Recognition of a helical plant protein by a minibinder

A site that mixes exposed hydrocarbon with amides, backbone groups and charges poses a double problem: a partner must cover the nonpolar surface while compensating any polar group it takes out of water. Such a site lies on the helices of the bifunctional inhibitor/plant lipid transfer protein/seed storage helical domain-containing protein of Amborella trichopoda.

Target sequence: MAQIRVSGLAILAMVVLSAYETDAQLLLCAQVNIYLLPCRASILDSNILPTSICCSSLQALATLSLGPPDRRKECCQCCKNYLLSLNILVALNLFNQCNCNPGFPFDPNFDCNSL

Starting binder, a 72-residue design with two helices: DPKLAKHQRKFAKFDKEYAKGFKELLGRTFDLIANHGSKEESAAYEKDIKDFIKKMIKLQDEAVKAGKEAEQ

Backbone model:
Amino acid sequence: MAQIRVSGLAILAMVVLSAYETDAQLLLCAQVNIYLLPCRASILDSNILPTSICCSSLQALATLSLGPPDRRKECCQCCKNYLLSLNILVALNLFNQCNCNPGFPFDPNFDCNSL
Amino acid sequence: DPKLAKHQRKFAKFDKEYAKGFKELLGRTFDLIANHGSKEESAAYEKDIKDFIKKMIKLQDEAVKAGKEAEQ
Repeated sequence: MAQIRVSGLAILAMVVLSAYETDAQLLLCAQVNIYLLPCRASILDSNILPTSICCSSLQALATLSLGPPDRRKECCQCCKNYLLSLNILVALNLFNQCNCNPGFPFDPNFDCNSL
Repeated sequence: DPKLAKHQRKFAKFDKEYAKGFKELLGRTFDLIANHGSKEESAAYEKDIKDFIKKMIKLQDEAVKAGKEAEQ
């Protein structure tokens, strides 16, 4: 019969849960950044029309964000962080240009907690 | 027009490398979430994503530059 050390198992579970939660959040924004990558030129310069790859990737982002409400809030925050990292301080019309709807605006000033 | 052809080649290269890297990295993302990788595995994955993004930004900047030159 295998013996289980309760204190050691509890410590291991807390470490695993903490690492999993952190890694999952980091991986989500990394995935969102990959979806936004083909759109970067159009985000930086409004005179550059979004490409078909950009719009296809945004449809994937919209699909990812349509899950549970917590997923939508996290995708929203990832998009805000991306815009702020590029010094974009105003809303962009990119989602409308690509006919996609992730459930939040592409706006660095939007309150994602309102979702 | 050779400037337009250069722009088209740079753009096609971006699309090809993006599709290849996207498929590979997306699969690894789901595997890491589902199986909960170690700190070392997560750090290596983050580095690979950063390297991929850096490479794609370079290709994109080259394609945009070629497009501006074709407009001249």

All structures and effects described here are computational, with each outcome decided by a predicted interface rather than an assay.

At the outset, the binder's first helix lays F14, Y18 and F22 against target I34, Y35, L37 and P38, while its second runs past target A30, L37 and R40. Each mutant is made from, and compared with, the baseline, meaning the best design so far. Residues belong to the binder unless marked as the target's.

1. The binder with Y18M/I33W is predicted to be a far weaker hit than the baseline, and has no reliable placement. Y18 had nestled among target I34, L37, P38 and I53, hydrogen bonding to the target's I34 backbone and S57, whereas I33 had no persistent contact. Losing the phenol ring is the likelier cause, although the mutations are not separated.

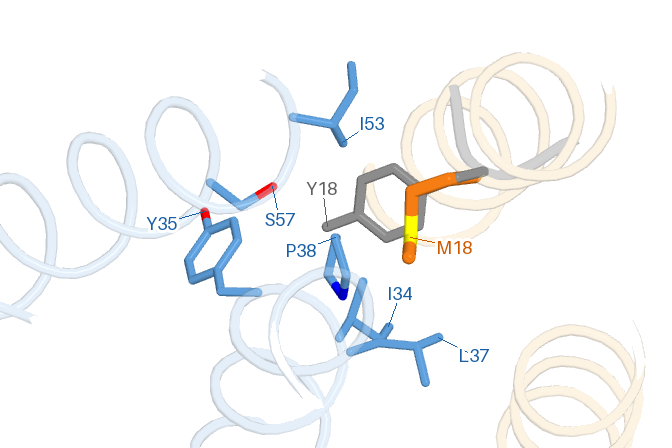
Y18M laid onto the earlier pose, with the old side chain gray, the new one orange and target residues, including I34, L37, P38 and S57, blue. Only one of the repeated predictions is pictured each time, with dashes for its possible hydrogen bonds; the description keeps to bonds found in a majority of the models.

2. With Q60K applied, predicted binding is sharply reduced, and no convincing complex forms. From the second helix, Q60 hydrogen bonds to target R40 and the backbone of target L37. Lysine cannot accept a hydrogen bond as the amide can, and its positive charge probably sits poorly beside arginine.

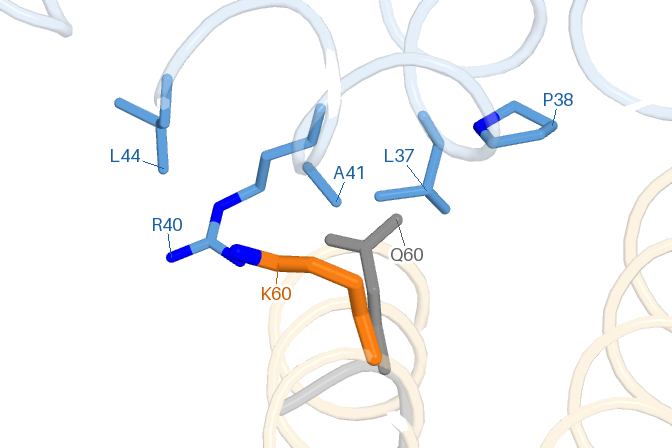
Q60K laid onto the earlier pose, near target L37, R40 and A41.

3. The complex with the F14V/H36I mutant is expected to hold far less tightly than the baseline, and its geometry is uncertain. F14 had covered target P38, while H36, in the loop, only grazed target Y20. Valine may be a poor substitute for an aromatic face against proline, but either mutation could contribute.

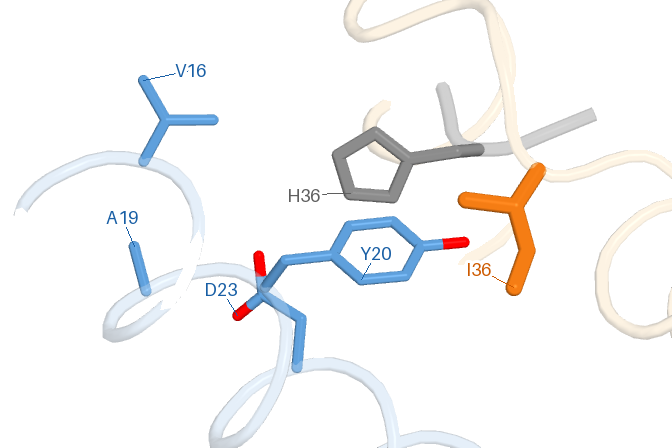
H36I with target V16, A19, Y20 and D23.

4. H36M in the binder's loop disfavors predicted binding. The histidine's glancing touch on target Y20 disappears, and methionine finds no lasting partner. So small a contact does not readily explain the decline.

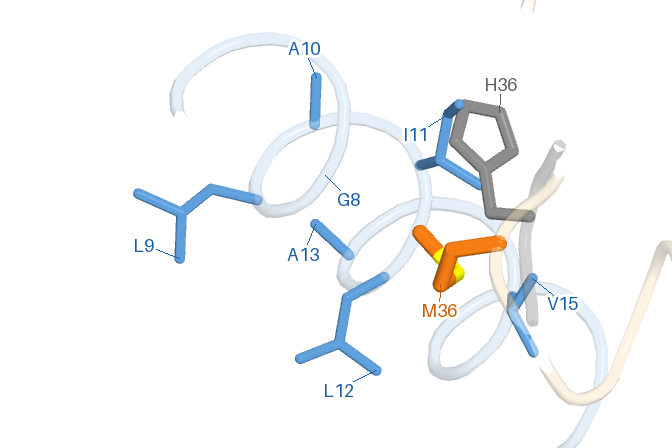
H36M, with the old binder laid onto the new pose, near target L9, I11 and L12.

5. The binder with I57N is modelled as a comparable hit to the baseline and is not retained. Asparagine rests against target R40 as isoleucine did, suggesting that this second-helix position need not be hydrophobic. Q60 gains a hydrogen bond to the backbone of target P38, and K68 a salt bridge to target D45, without net benefit.

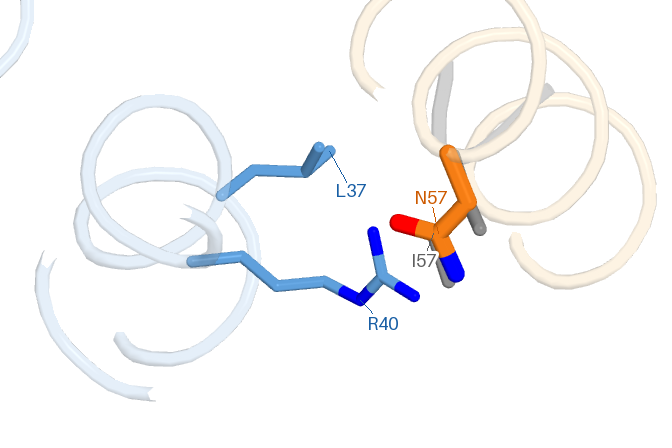
I57N beside target L37 and R40.

6. With I57D applied, computed binding is greatly reduced. Aspartate adds a salt bridge to the existing contact with target R40, while Q60 trades its hydrogen bond to that arginine for one to the backbone of target A41. Since the similarly sized asparagine is tolerated, the charge is the likely trouble, perhaps costing more to desolvate than the ion pair repays.

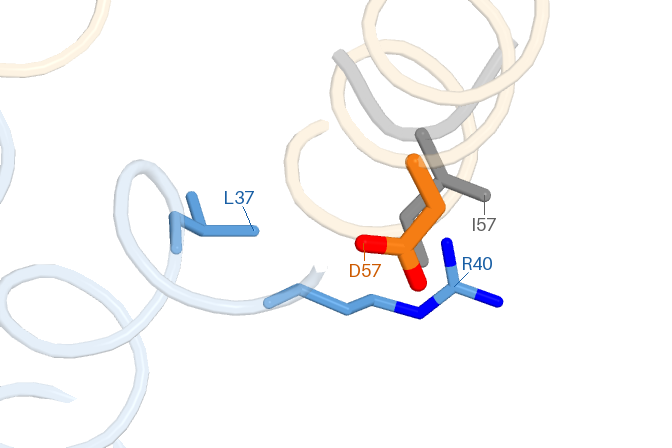
I57D beside target L37 and R40.

7. The I33K mutant is predicted to bind about as tightly as the baseline, which stands. Neither side chain holds a consistent contact from this position late in the first helix, although the binder shifts on the target.

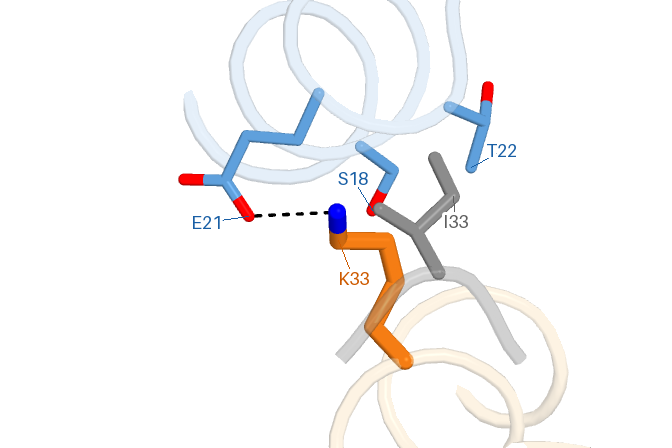
I33K, with the old binder laid onto the new pose, near target S18, E21 and T22.

8. Y18H strongly disfavors modelled binding, leaving no dependable pose. Histidine is aromatic, but shorter and more polar than tyrosine. Like methionine, it probably cannot both fill the space among target I34, L37, P38 and I53 and reach the tyrosine's hydrogen-bonding partners.

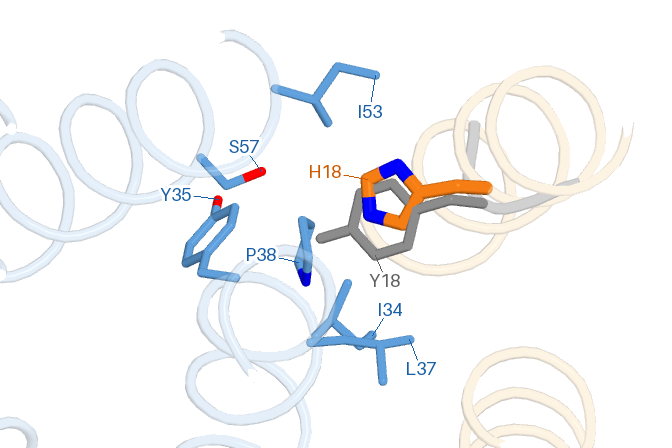
Y18H among target I34, L37, P38, I53 and S57.

9. The binder with E46L is predicted to be a stronger hit and becomes the baseline. Glutamate on the second helix had only brushed target L26, whereas leucine lies against target L26 and L27. Replacing a carboxylate with hydrocarbon plausibly lets this leucine patch be buried without stripping water from a charge.

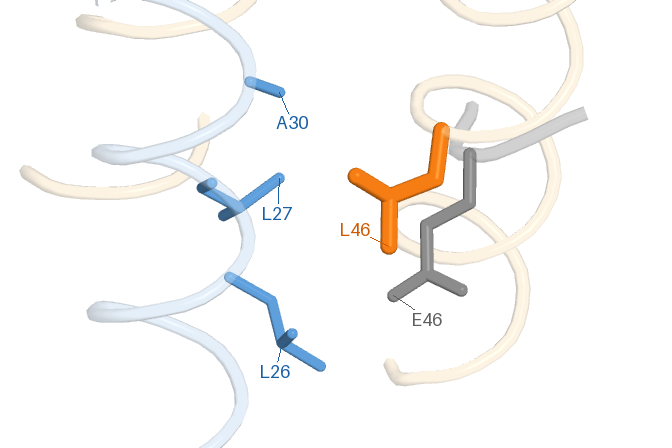
E46L with target L26, L27 and A30.

10. With D61W applied, binding is expected to be reduced. The salt bridge from the second helix to target R40 goes, and tryptophan finds nothing to hold. Q60 exchanges its hydrogen bond to target R40 for bonds to the backbone of target P38 and A41, and H36 leaves target Y20. Which change matters is unclear, though a bulky ring without a partner may itself be a liability.

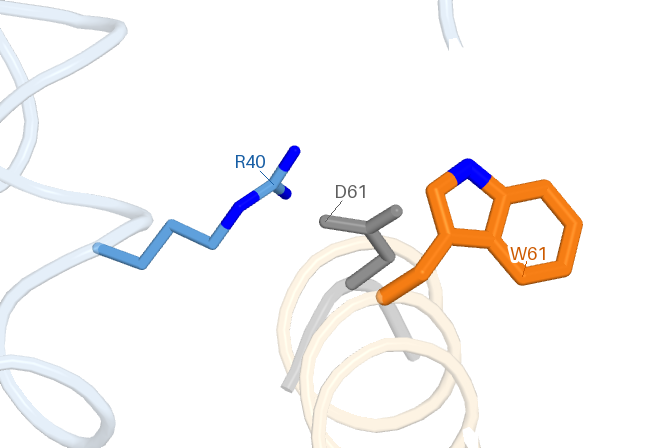
D61W beside target R40.

11. The S42V/I49V mutant is computed to bind more tightly than the baseline, and both second-helix mutations are carried forward. Where S42 had skimmed target L27, V42 rests on target D23. V49 preserves the isoleucine's contacts with target A30 and I34, while I33 loses touch with target L27. Added packing at position 42 may account for the gain, but neither mutation is tested alone.

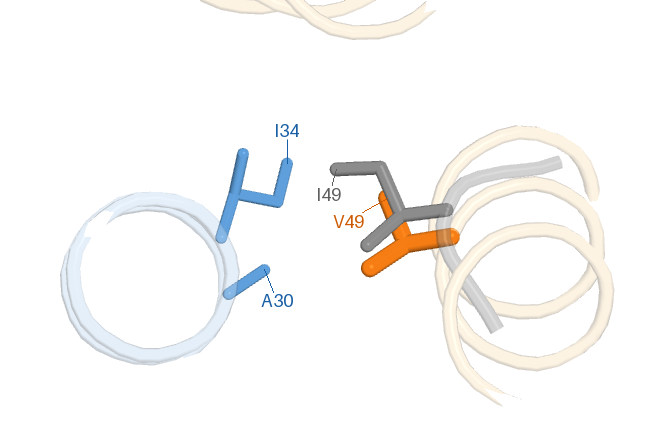
I49V with target A30 and I34.

12. F14Y/F52L disfavors predicted binding. Y14 keeps the contact with target P38 and adds a hydrogen bond to the backbone of target L37, but L52 loses the phenylalanine's hold on that leucine, and H36 parts from target Y20. Lost packing may outweigh the new bond, though the pair cannot be disentangled.

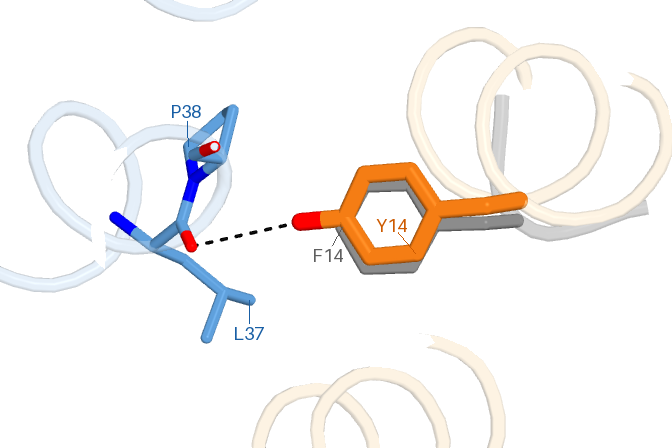
F14Y beside target L37 and P38.

13. The binder with A34E is a comparable hit in the prediction, and the baseline is unchanged. Neither alanine nor glutamate engages the target from this end of the first helix, so the added charge presumably stays in water.

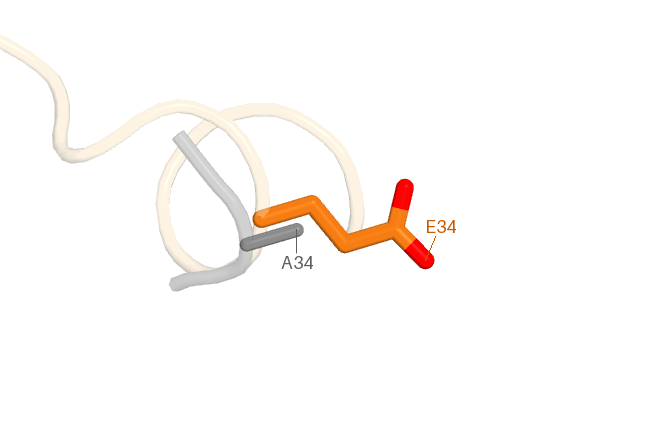
A34E, with no target residue near enough to draw.

14. With Y45V applied, modelled binding is enhanced, and this mutant becomes the baseline. Tyrosine on the second helix had leaned on target L27, which valine scarcely reaches. On the first helix, binder L26 now meets target Y35, and T29 contacts and hydrogen bonds to target Q31, while F22 and L25 release target I34. Removing the large ring seems to let the neighboring helix settle more favorably.

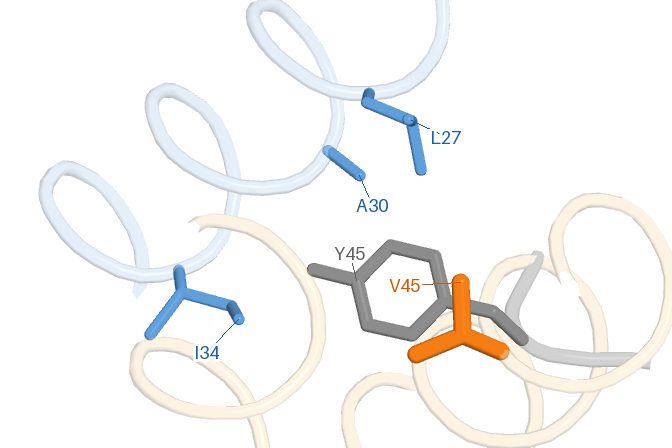
Y45V with target L27, A30 and I34.

15. The D61H mutant is expected to bind about as tightly as the baseline and is not kept. As with tryptophan, the salt bridge to target R40 vanishes, and Q60 turns from that arginine to the backbone of target P38 and A41. The ion pair thus appears dispensable in this baseline, and its loss alone is unlikely to explain D61W.

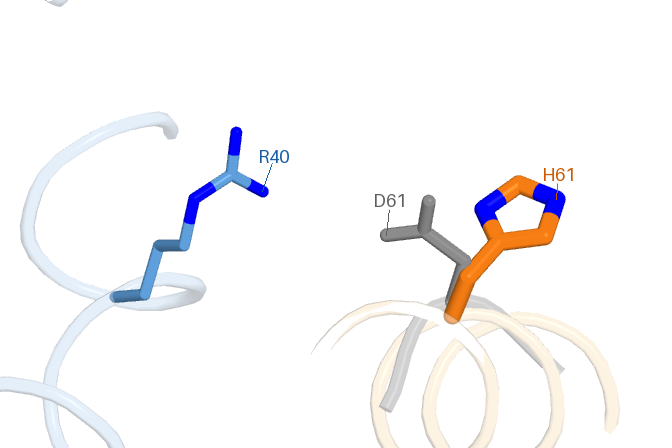
D61H beside target R40.

16. F52M in the second helix strongly disfavors computed binding, and the binder can no longer be placed with confidence. F52 had lain against target L37. Flexible methionine probably cannot replace that broad, rigid face, a reading consistent with the lost contact in the earlier mutant carrying F52L.

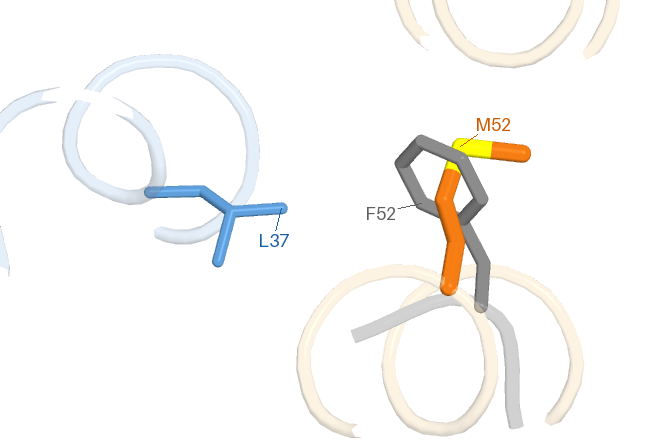
F52M laid onto the earlier pose, beside target L37.

17. The binder with H36L is predicted to be a comparable hit, so the baseline keeps histidine. Leucine takes over the loop's contact with target Y20, and the backbone of I33 gains a hydrogen bond to that tyrosine. The contact apparently does not require an imidazole.

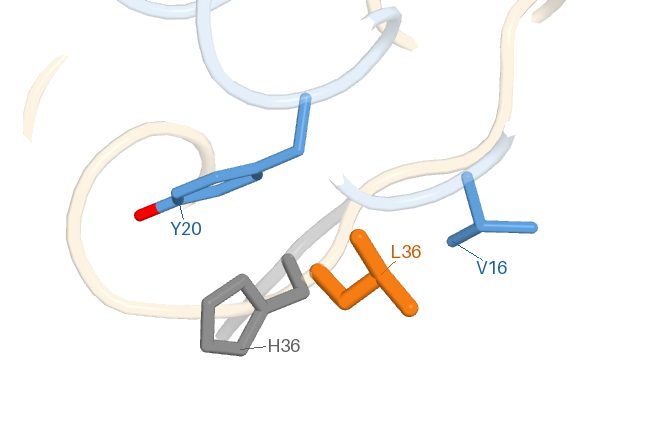
H36L with target V16 and Y20.

18. With L26V applied to the binder's first helix, predicted binding is maintained, and the baseline stands. Valine still reaches target Q31, I34 and Y35, although T29 no longer lies snugly against target Q31. A smaller aliphatic group seems sufficient here.

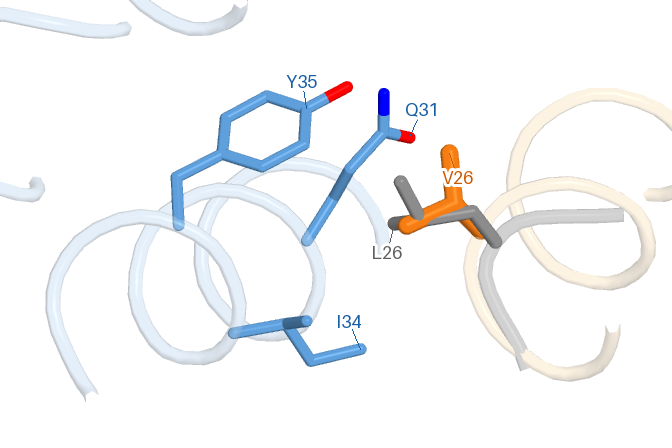
L26V among target Q31, I34 and Y35.

19. The E24K/F30D mutant is modelled to bind about as tightly as the baseline and is not adopted. On the first helix, position 24 makes no sustained contact with either charge. F30 had covered target Q31 and L64, whereas D30 hydrogen bonds to target Q31, so a polar contact may offset the lost packing.

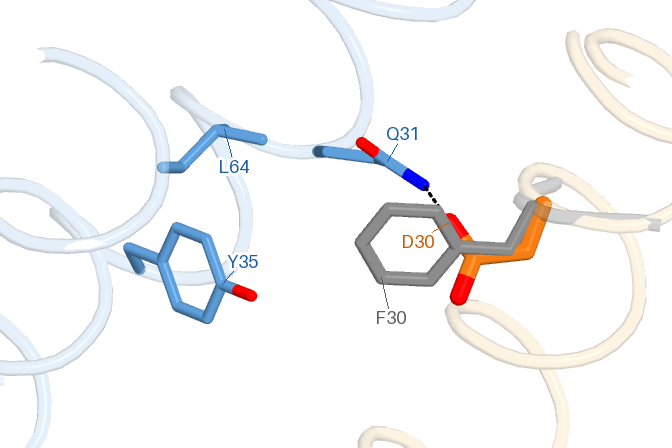
F30D with target Q31, Y35 and L64.

The best design of the series is mutant 14, which carries S42V/Y45V/E46L/I49V. It ranks far above the start in predicted binding, and its interface is modelled with confidence.

Final sequence: DPKLAKHQRKFAKFDKEYAKGFKELLGRTFDLIANHGSKEEVAAVLKDVKDFIKKMIKLQDEAVKAGKEAEQ

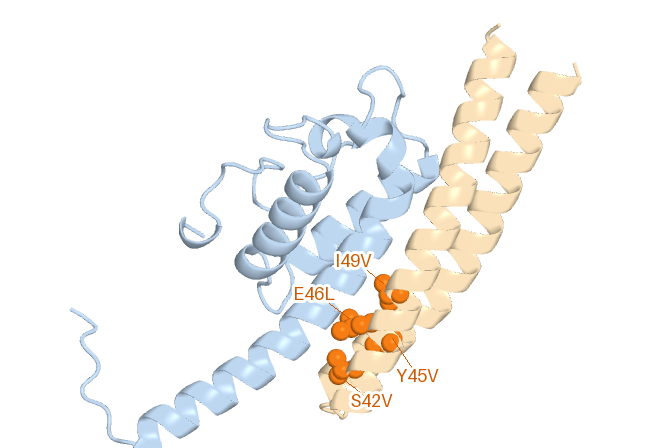
The whole final complex, with the target pale blue, the binder pale orange and the side chains that differ from the start as orange spheres.

The predictions favor an aromatic core around target I34, L37 and P38. Tyrosine at position 18 supplies both packing and a hydrogen bond to the target backbone, and phenylalanine at 52 covers target L37. Phenylalanine at 14 also seems preferred, though it is varied only in double mutants. Beside this core, position 60 is well served by glutamine, whose neutral amide links target R40 and the backbone of target L37.

Toward target D23, L26, L27 and A30, the predictions favor modest aliphatic side chains: leucine at 46, valine rather than tyrosine at 45, and valines at 42 and 49 taken together. Positions 24, 26, 30, 33 and 34 each tolerate at least one substitution, and the loop accepts leucine at 36, although methionine there fares worse in the starting design.

The changes to avoid, by the same predictions, are smaller or more flexible replacements for the core rings, lysine at 60, aspartate at 57 and tryptophan at 61. A salt bridge to target R40 is no guarantee of better predicted binding, which appears to depend more on a close fit to the target's nonpolar surface and on well-placed neutral hydrogen bonds.